# Designing a minibinder for a putative pre-16S rRNA nuclease

The target is a putative pre-16S rRNA nuclease, or possibly one domain of it.

Target sequence: MPDTPDGPTLAFDLGTRWIGVAIGHPLGGGARALKTIHAGDWPAVDALVADWQPARFVVGLPLTLDGGEQSMTRRAREFAERLGQRYARPVHLSDERGSSREAARRFAQQRASGSARRKDAASIDALAAAVILDQWLATSGP

The site is a largely helical surface where arginines surround small and hydrophobic side chains, with a strand and loops alongside. The starting binder is a helical protein of 72 residues.

Starting sequence: SDDDLYYIYAEFLIAVRDVYGYDDDFEELMDEIEKQSAEELLEILEKLLKQYPNNSYVVEAYEAVKEYIENN

Predicted complex (target, then binder):
């Protein structure tokens, strides 16, 4: 039997006011966009952890085009630190340069392929979290 | 093509959300964006780029819309 913990990975894409959330399993079929929550809404994070019992977390790390840091980079690192302190599970940072482009492409494909009802469509923030998680699972995974 | 057009709308949305901290469901903002021509979007992005020249989302949206116009 593998020694790695069985359990899903919960991934986060931080924006200024919103956090995109995705879920995925290393042995599953890829990441799935879940929802968007407000930045700083730790009760919402608690609920996600209770519902999904993640074995680990992935947090997108938004670098500038030249690889430098900005205020959102620091917020992402702070969020990752609090996750580790709060839930005592591994937290991985994943470079998200390029994930916004792929999330935009997926969002455009949703709108182009038909009239999904507004409430039914995945938000672009949640899609970005799913892209980040897909990339992490493909290259780093447990 | 229609896929290319929706792609530049999504790039524009990402830039605007990053700059302004949009709170509402971005589907409504996207509906308003889709009323604009690519040329109108480029004019807005030119102004945003002057204000936020190092914002990667603004830069990427500007380049995407500019390329779209040049190819269509």
């Amino acid at each position: 039997m593998p020694d790695t913990p069985d359990g899903p990975t919960l991934a986060f894409d931080l924006g200024t006011r919103w956090i995109g959330v995705a879920i995925g399993h290393p042995l599953g079929g890829g990441a799935r966009a879940l929802k968007t929550i407000h930045a700083g809404d730790w009760p919402a994070v608690d609920a996600l952890v209770a519902d999904w019992q993640p074995a680990r977390f992935v947090v997108g790390l938004p670098l500038t085009l030249d690889g430098g840091e900005q205020s959102m980079t620091r917020r992402a690192r702070e969020f990752a630190e609090r996750l580790g302190q709060r839930y005592a599970r591994p937290v991985h940072l994943s470079d998200e340069r390029g994930s916004s482009r792929e999330a935009a492409r997926r969002f455009a494909q949703q709108r182009a392929s038909g009239s999904a009802r507004r409430k039914d469509a995945a938000s672009i923030d949640a899609l970005a979290a799913a892209v980040i998680l897909d990339q992490w699972l493909a290259t780093s995974g447990p | 093509s229609d896929d290319d057009l929706y792609y530049i709308y999504a790039e524009f949305l990402i830039a605007v959300r990053d700059v302004y901290g949009y709170d509402d469901d971005f589907e409504e903002l996207m509906d308003e964006i889709e009323k604009q021509s690519a040329e109108e979007l480029l004019e807005i992005l030119e102004k945003l780029l002057k204000q936020y020249p190092n914002n990667s989302y603004v830069v990427e949206a500007y380049e995407a819309v500019k390329e779209y116009i040049e190819n269509n």

Every structure and outcome here reflects a computer model's view of the interface, not a laboratory measurement. Each trial mutates the reference, meaning the best binder so far, and is compared with it.

## Trial 1

Is the version with alanine in place of Arg17, arginine in place of Glu34 and phenylalanine in place of Glu60 a better binder than the reference?

Result: No, it is predicted to be poorer, and the reference stays.

In the reference, binder Arg17, Glu34 and Glu60 form salt bridges with target Asp125, Arg111 and Arg101, respectively. The variant cannot be placed reliably, so its contacts are unknown. Losing three complementary charges is a plausible cause.

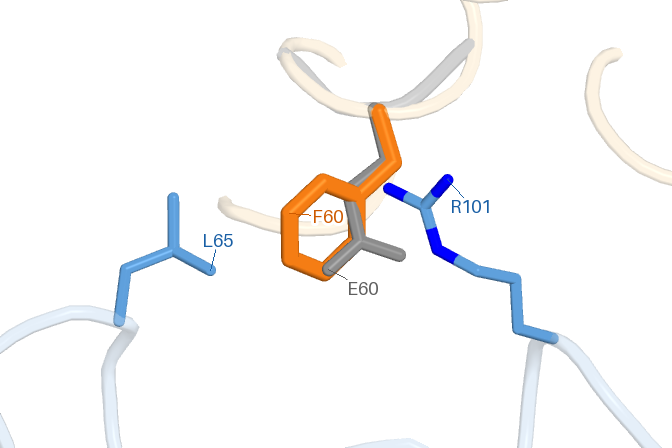
Phenylalanine in place of Glu60, overlaid on the earlier pose near target Leu65 and Arg101, with the old side chain gray, the new one orange and target residues blue. Throughout, dashed lines are the polar contacts of just the one model drawn; the text follows the consensus of the predictions, so the two can differ.

## Trial 2

Is leucine in place of Ile14 an upgrade or a downgrade for binding?

Result: Neither; the prediction is a sideways move, and Ile14 stays.

In helix 1, isoleucine rests against target Ser100, Ala104 and Ile124. Leucine, equally large but differently branched, loses Ala104 and keeps the other two, which appears to be enough.

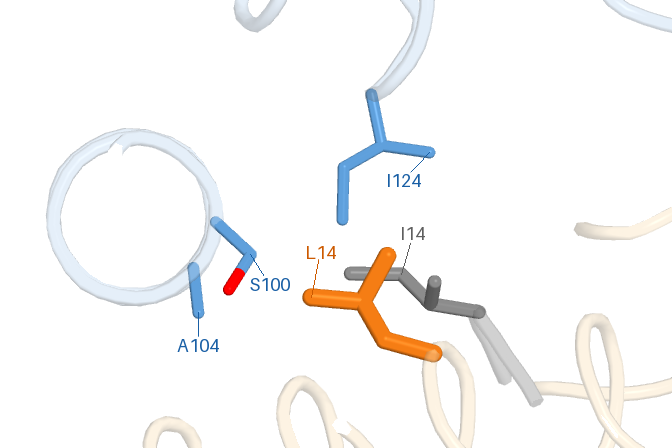
Leucine in place of Ile14, with target Ser100, Ala104 and Ile124.

## Trial 3

What does aspartate in place of Tyr22 do to the strength of the complex?

Result: It greatly strengthens the predicted complex, and this variant becomes the reference.

The loop tyrosine hydrogen-bonds to target Trp18 through its backbone. Aspartate instead hydrogen-bonds to target Thr16 and nestles against target Arg17 and Trp18. A short, negative side chain probably suits this polar, arginine-bearing loop better than a bulky ring. The binder also shifts, giving up some helix 2 contacts, including the salt bridge from Asp31 to target Arg111.

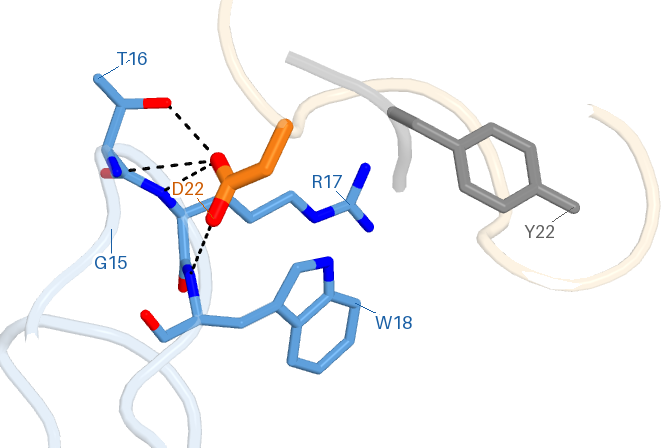
Aspartate in place of Tyr22, with target Gly15, Thr16, Arg17 and Trp18.

## Trial 4

For tighter binding, is it worth synthesizing a variant with methionine in place of Glu11, glutamate in place of Asp23 and valine in place of Ala64?

Result: Yes, likely; predicted binding improves, and all three mutations carry forward.

In helix 1, Met11 keeps glutamate's contact with target Ala104 and adds target Arg101, perhaps by lying along its hydrocarbon stem. Glu23 and Val64 only graze the target. Binder Asp18 gains hydrogen bonds to target Thr16 as Asp22 loses its own. No single mutation can take the credit.

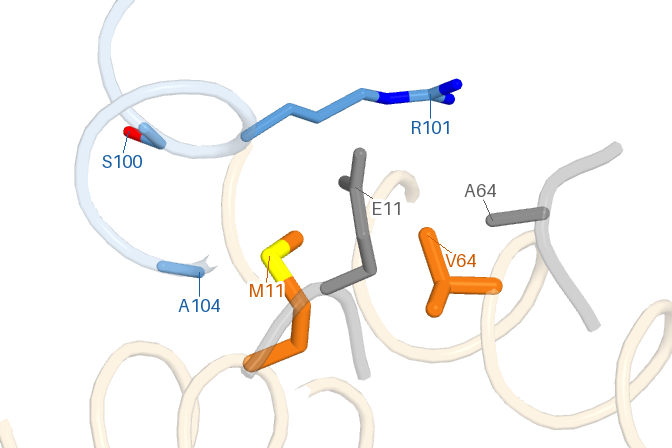
Methionine in place of Glu11 and valine in place of Ala64, with target Ser100, Arg101 and Ala104.

## Trial 5

Do glutamate in place of Asp3 and isoleucine in place of Leu13 make a better binder?

Result: No, the two designs are predicted to be on par, so the reference stands.

The longer Glu3 settles against target Ala108 and Gln109, which aspartate hardly reaches. Ile13, however, loosens leucine's contact with target Ala121. Small gains and losses along helix 1 may cancel.

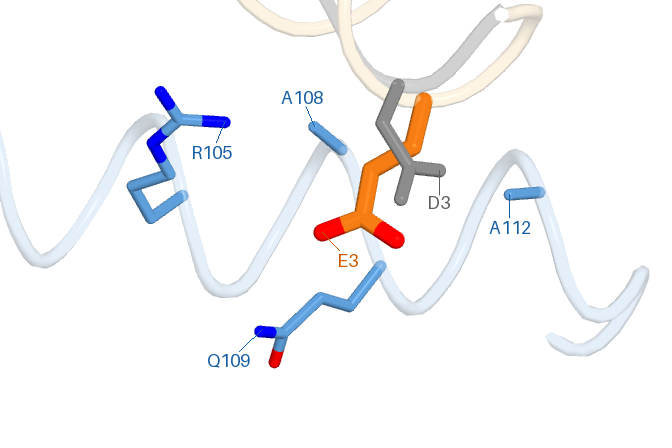
Glutamate in place of Asp3, with target Arg105, Ala108, Gln109 and Ala112.

## Trial 6

Is the variant with histidine in place of Arg17, phenylalanine in place of Glu27 and asparagine in place of Glu63 an upgrade or a downgrade?

Result: A large predicted downgrade, which is set aside.

His17 touches target Trp18 and hydrogen-bonds to target Asp125, but arginine's salt bridge is gone. Glu27 lies against target Arg118 and Lys119, whereas Phe27 keeps only the former. Asn63 loses the bridge to target Arg101. Neutral replacements seem to serve these charged partners poorly.

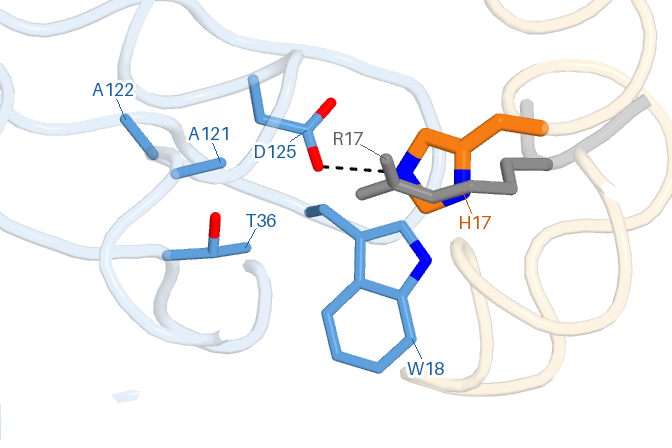
Histidine in place of binder Arg17, with target Trp18, Thr36, Ala121, Ala122 and Asp125.

## Trial 7

How does valine in place of Glu32 affect the strength of the complex?

Result: Nothing notable changes in the prediction, and Glu32 stays.

Neither side chain makes lasting contact with the target from this helix 2 position, which probably explains why removing the charge matters so little.

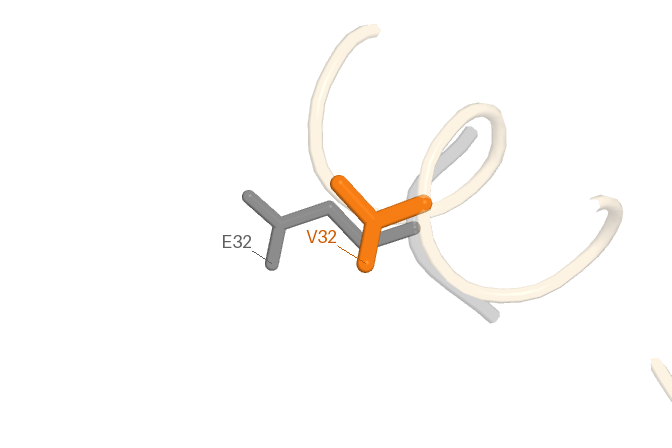
Valine in place of Glu32, with no target residue near enough to draw.

## Trial 8

Is a variant with histidine in place of Ala10, alanine in place of Glu27 and methionine in place of Glu34 worth making for tighter binding?

Result: No, it is expected to bind far worse and is dropped.

In the reference, Ala10 sits against target Ala104, Glu27 meets target Arg118 and Lys119, and Glu34 forms salt bridges with target Arg111 and Arg118. No trustworthy pose emerges for the variant, so crowding at position 10 and lost charge pairing are only possible explanations.

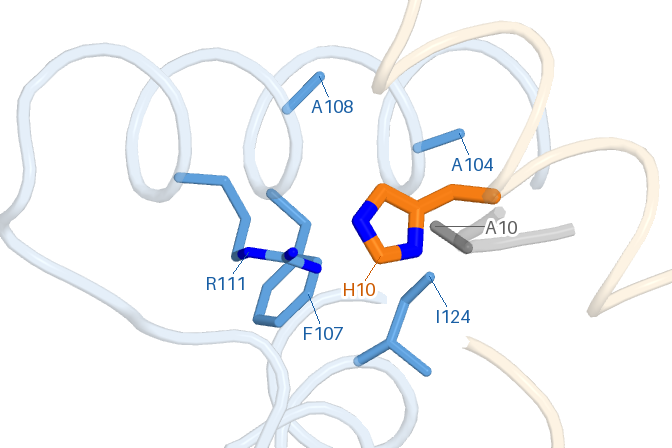
Histidine in place of Ala10, with target Ala104, Phe107, Ala108, Arg111 and Ile124.

## Trial 9

Is the binder better with isoleucine in place of Phe26, lysine in place of Glu27 and tyrosine in place of Glu34?

Result: No, it is predicted to be much poorer, and the reference holds.

Ile26 loses phenylalanine's packing against target Trp18, Ala121 and Ala122, and Lys27 also disengages. Tyr34 still meets target Arg111 and Arg118, but trades both salt bridges for a hydrogen bond to the former. Helix 2 becomes less negative, which likely suits these arginines poorly.

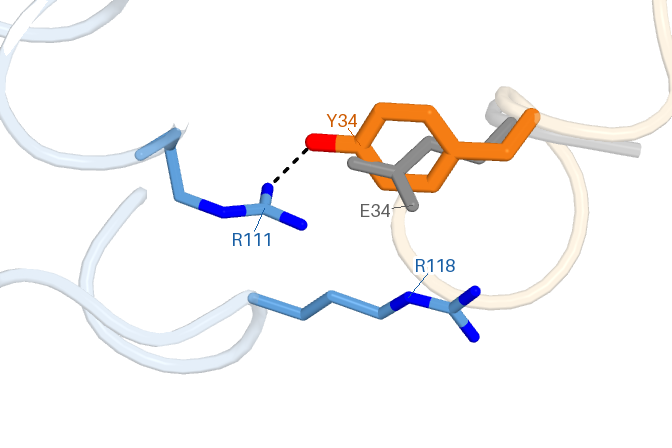
Tyrosine in place of Glu34, with target Arg111 and Arg118.

## Trial 10

Is tyrosine in place of both Arg17 and Glu27 an upgrade or a downgrade for the binder?

Result: A steep downgrade in predicted binding; neither mutation is kept.

Tyr17 hydrogen-bonds to target Trp18 and touches target Asp125 without replacing the salt bridge. Tyr27 keeps contact with target Arg118 but not target Lys119. As in trial 6, rings appear to be poor substitutes for this pair of charges.

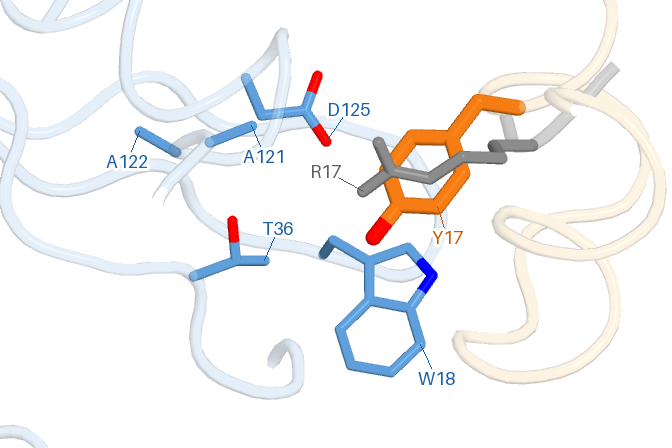
Tyrosine in place of binder Arg17, with target Trp18, Thr36, Ala121, Ala122 and Asp125.

## Trial 11

What do tryptophan in place of Tyr6 and glutamine in place of Tyr7 do to the complex?

Result: They weaken it sharply in the model, so both tyrosines stay.

Tyr6 covers target Ala108, Arg111 and Ala112, and tryptophan loses the last. Gln7 keeps target Ala104 and Arg105 but exchanges packing against target Arg101 for a hydrogen bond to its backbone. Binder Glu34 also loses its bridge to target Arg111. The tyrosines may simply fit this alanine-rich helix face better.

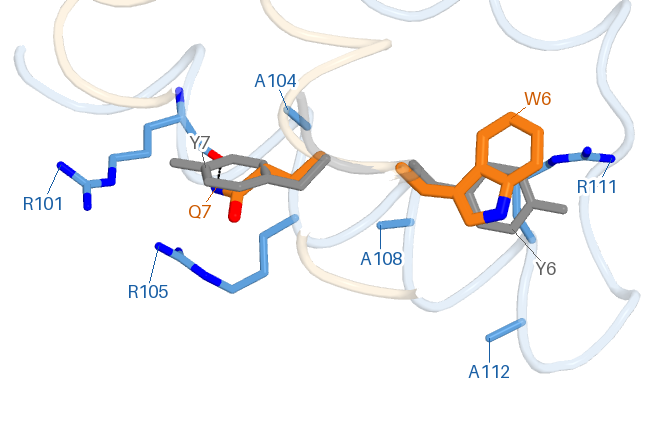
Tryptophan in place of Tyr6 and glutamine in place of Tyr7, with target Arg101, Ala104, Arg105, Ala108, Arg111 and Ala112.

## Trial 12

Are glycine in place of Glu23 and histidine in place of Asn54 worth pursuing for tighter binding?

Result: Probably not; computed binding looks unchanged, and the reference remains.

Both loop positions are peripheral in this pose. Position 23 brushes target Trp18 before and after, while position 54 swaps a faint contact with target Gln70 for one with target Thr64.

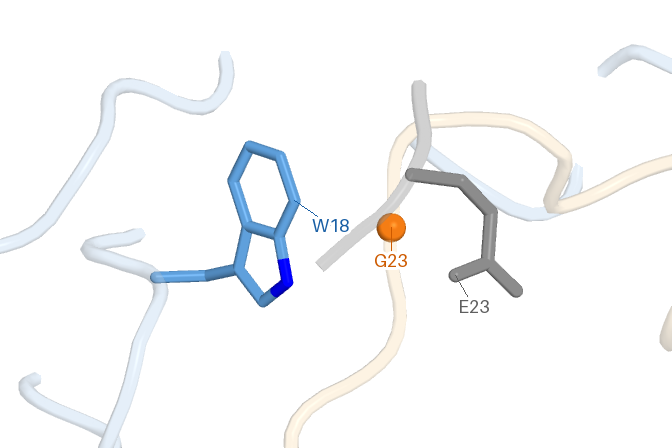
Glycine in place of Glu23, with target Trp18.

## Trial 13

Do glutamate in place of Phe26 and histidine in place of Tyr57 give a better binder?

Result: Yes, it is predicted to be better and becomes the reference.

The binder shifts, and position 26 leaves target Trp18, Ala121 and Ala122 for target Phe107, Ser123 and Ile124. Glutamate hydrogen-bonds to the backbone of target Ile124, which a phenyl ring cannot do, though it lies near the like charge of target Asp125. His57 only skims target Ser100, where tyrosine packed.

Binder Ala10, Leu13 and Ile14 gain packing partners, while Asp18 loses its bonds to target Thr16. The benefit may come from this reseating as a whole; neither mutation is tested alone.

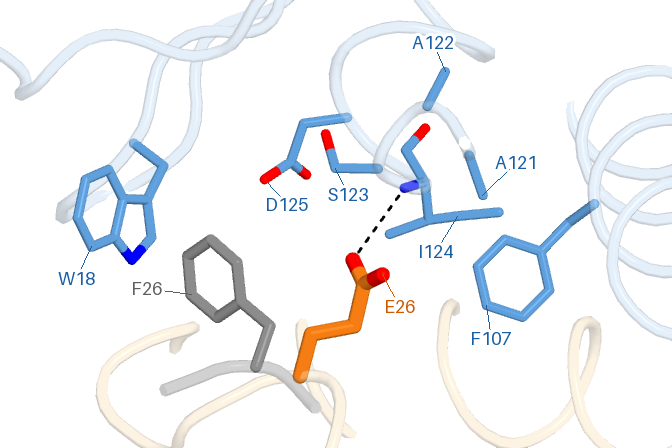
Glutamate in place of Phe26, with target Trp18, Phe107, Ala121, Ala122, Ser123, Ile124 and Asp125.

## Trial 14

Do glutamate in place of Asp31 and isoleucine in place of Val59 amount to an upgrade or a downgrade?

Result: A predicted downgrade, so neither carries forward.

Glu31 reaches target Arg118 where aspartate has no stable partner, but Ile59 loses valine's contact with target Leu65. The pose moves, and binder Ala10, Leu13 and Ile14 each lose packing. Even conservative mutations can apparently unseat helix 1.

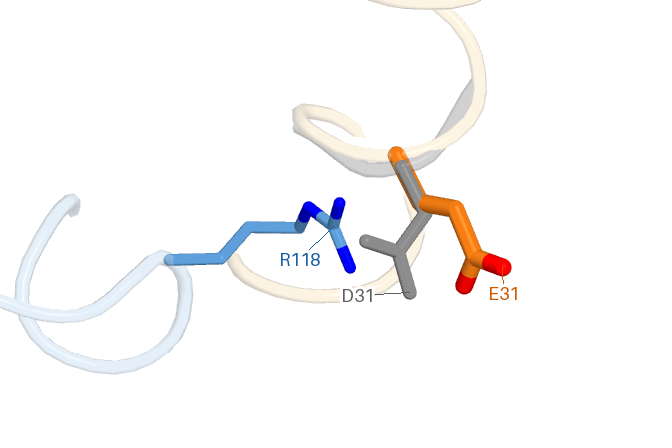
Glutamate in place of Asp31 beside target Arg118, with the old binder overlaid on the new pose.

## Trial 15

What happens to the complex with tyrosine in place of Asn55, glutamine in place of Glu60 and tryptophan in place of Val64?

Result: Its modelled strength falls greatly, and the reference stays.

Gln60 keeps the hydrogen bond to target Ser100 and meets target Leu65, but forfeits the salt bridge to target Arg101. Trp64 now leans on that arginine, while Tyr55 remains marginal. Binder Asp22 also loses contacts with target Gly15 and Thr16. Added bulk seemingly cannot repay the lost polar interactions.

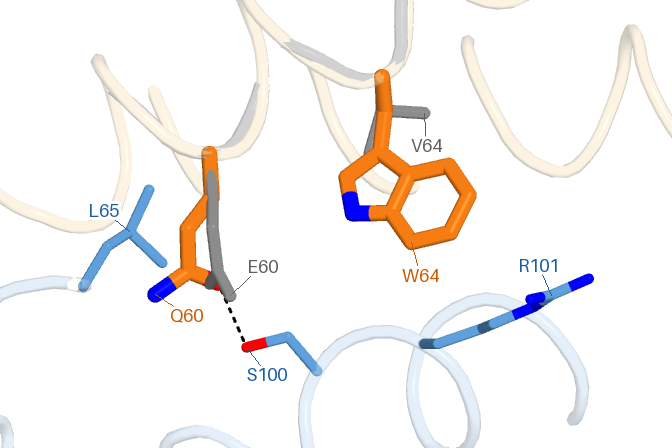
Glutamine in place of Glu60 and tryptophan in place of Val64 near target Leu65, Ser100 and Arg101, with the old binder overlaid on the new pose.

## Trial 16

For tighter binding, is it worth making a variant with histidine in place of Ala10, methionine in place of Leu13 and arginine in place of Glu63?

Result: No, it is expected to bind much worse and is not kept.

His10 contacts target Ala104 and Phe107 as alanine does, but needs more room. Met13 keeps target Ile124 and loses target Phe107. Arg63 replaces a salt bridge to target Arg101 with a like charge. Crowding and repulsion could both contribute.

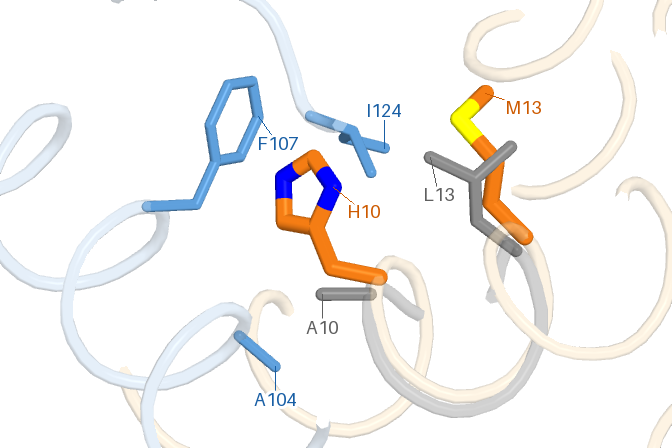
Histidine in place of Ala10 and methionine in place of Leu13, with target Ala104, Phe107 and Ile124.

## Trial 17

Does leucine in place of Ala10 make a better binder?

Result: No, it is predicted to be far poorer, and Ala10 stays.

Leucine adds target Ala108 and Ile124 to alanine's partners, yet the binder shifts and its Tyr6, Leu13 and Ile14 lose contacts. The larger side chain probably wedges helix 1 out of position, a reading consistent with both histidine variants.

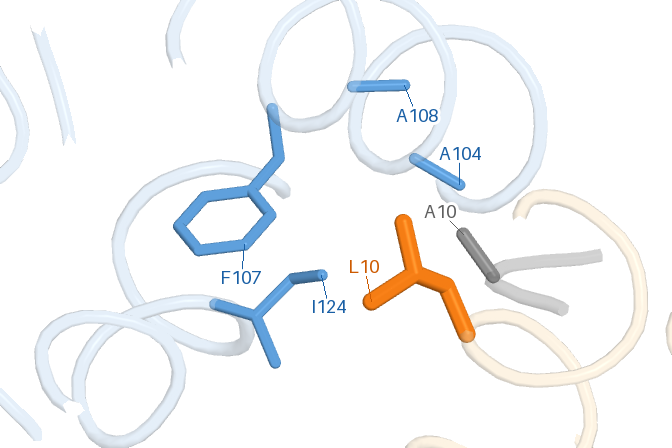
Leucine in place of Ala10, with target Ala104, Phe107, Ala108 and Ile124.

## The final design

The best design comes from trial 13 and is predicted to bind far better than the start. It carries Asp22 from trial 3; Met11, Glu23 and Val64 from trial 4; and Glu26 and His57 from trial 13.

Final sequence: SDDDLYYIYAMFLIAVRDVYGDEDDEEELMDEIEKQSAEELLEILEKLLKQYPNNSHVVEAYEVVKEYIENN

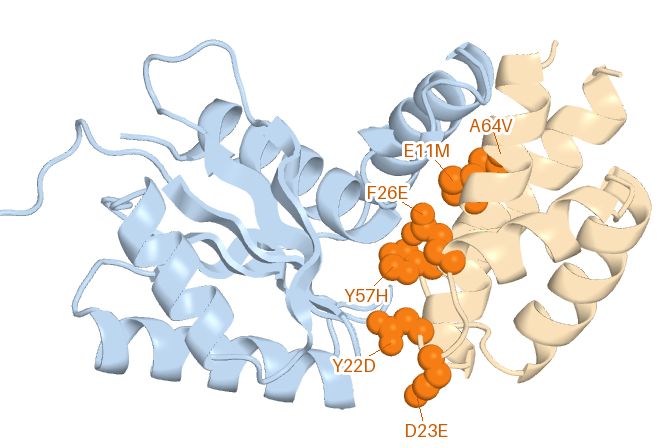
The final complex, with the target pale blue, the binder pale orange and side chains that differ from the start as orange spheres.

## What this target wants

The predictions favor a binder whose helix 1 lies snugly against the target: tyrosines at 6 and 7, a small alanine at 10, and hydrophobic side chains at 11, 13 and 14 around target Ala104, Phe107 and Ile124. They also favor aspartate at 22, the clearest single gain, hydrogen-bonding to the target loop around Thr16.

Around this core, they favor complementary charges: binder Arg17 for target Asp125, Glu27 for target Arg111 and Arg118, and Glu60 and Glu63 for target Arg101. Binder Glu26 bonds to the backbone of target Ile124, while Asn54, Ser56 and Val59 meet the target loop around Leu65. None of these positions is tested alone, so their individual weights are uncertain.

The predictions argue against enlarging position 10 or stripping away the paired charges, even when the replacements make new contacts.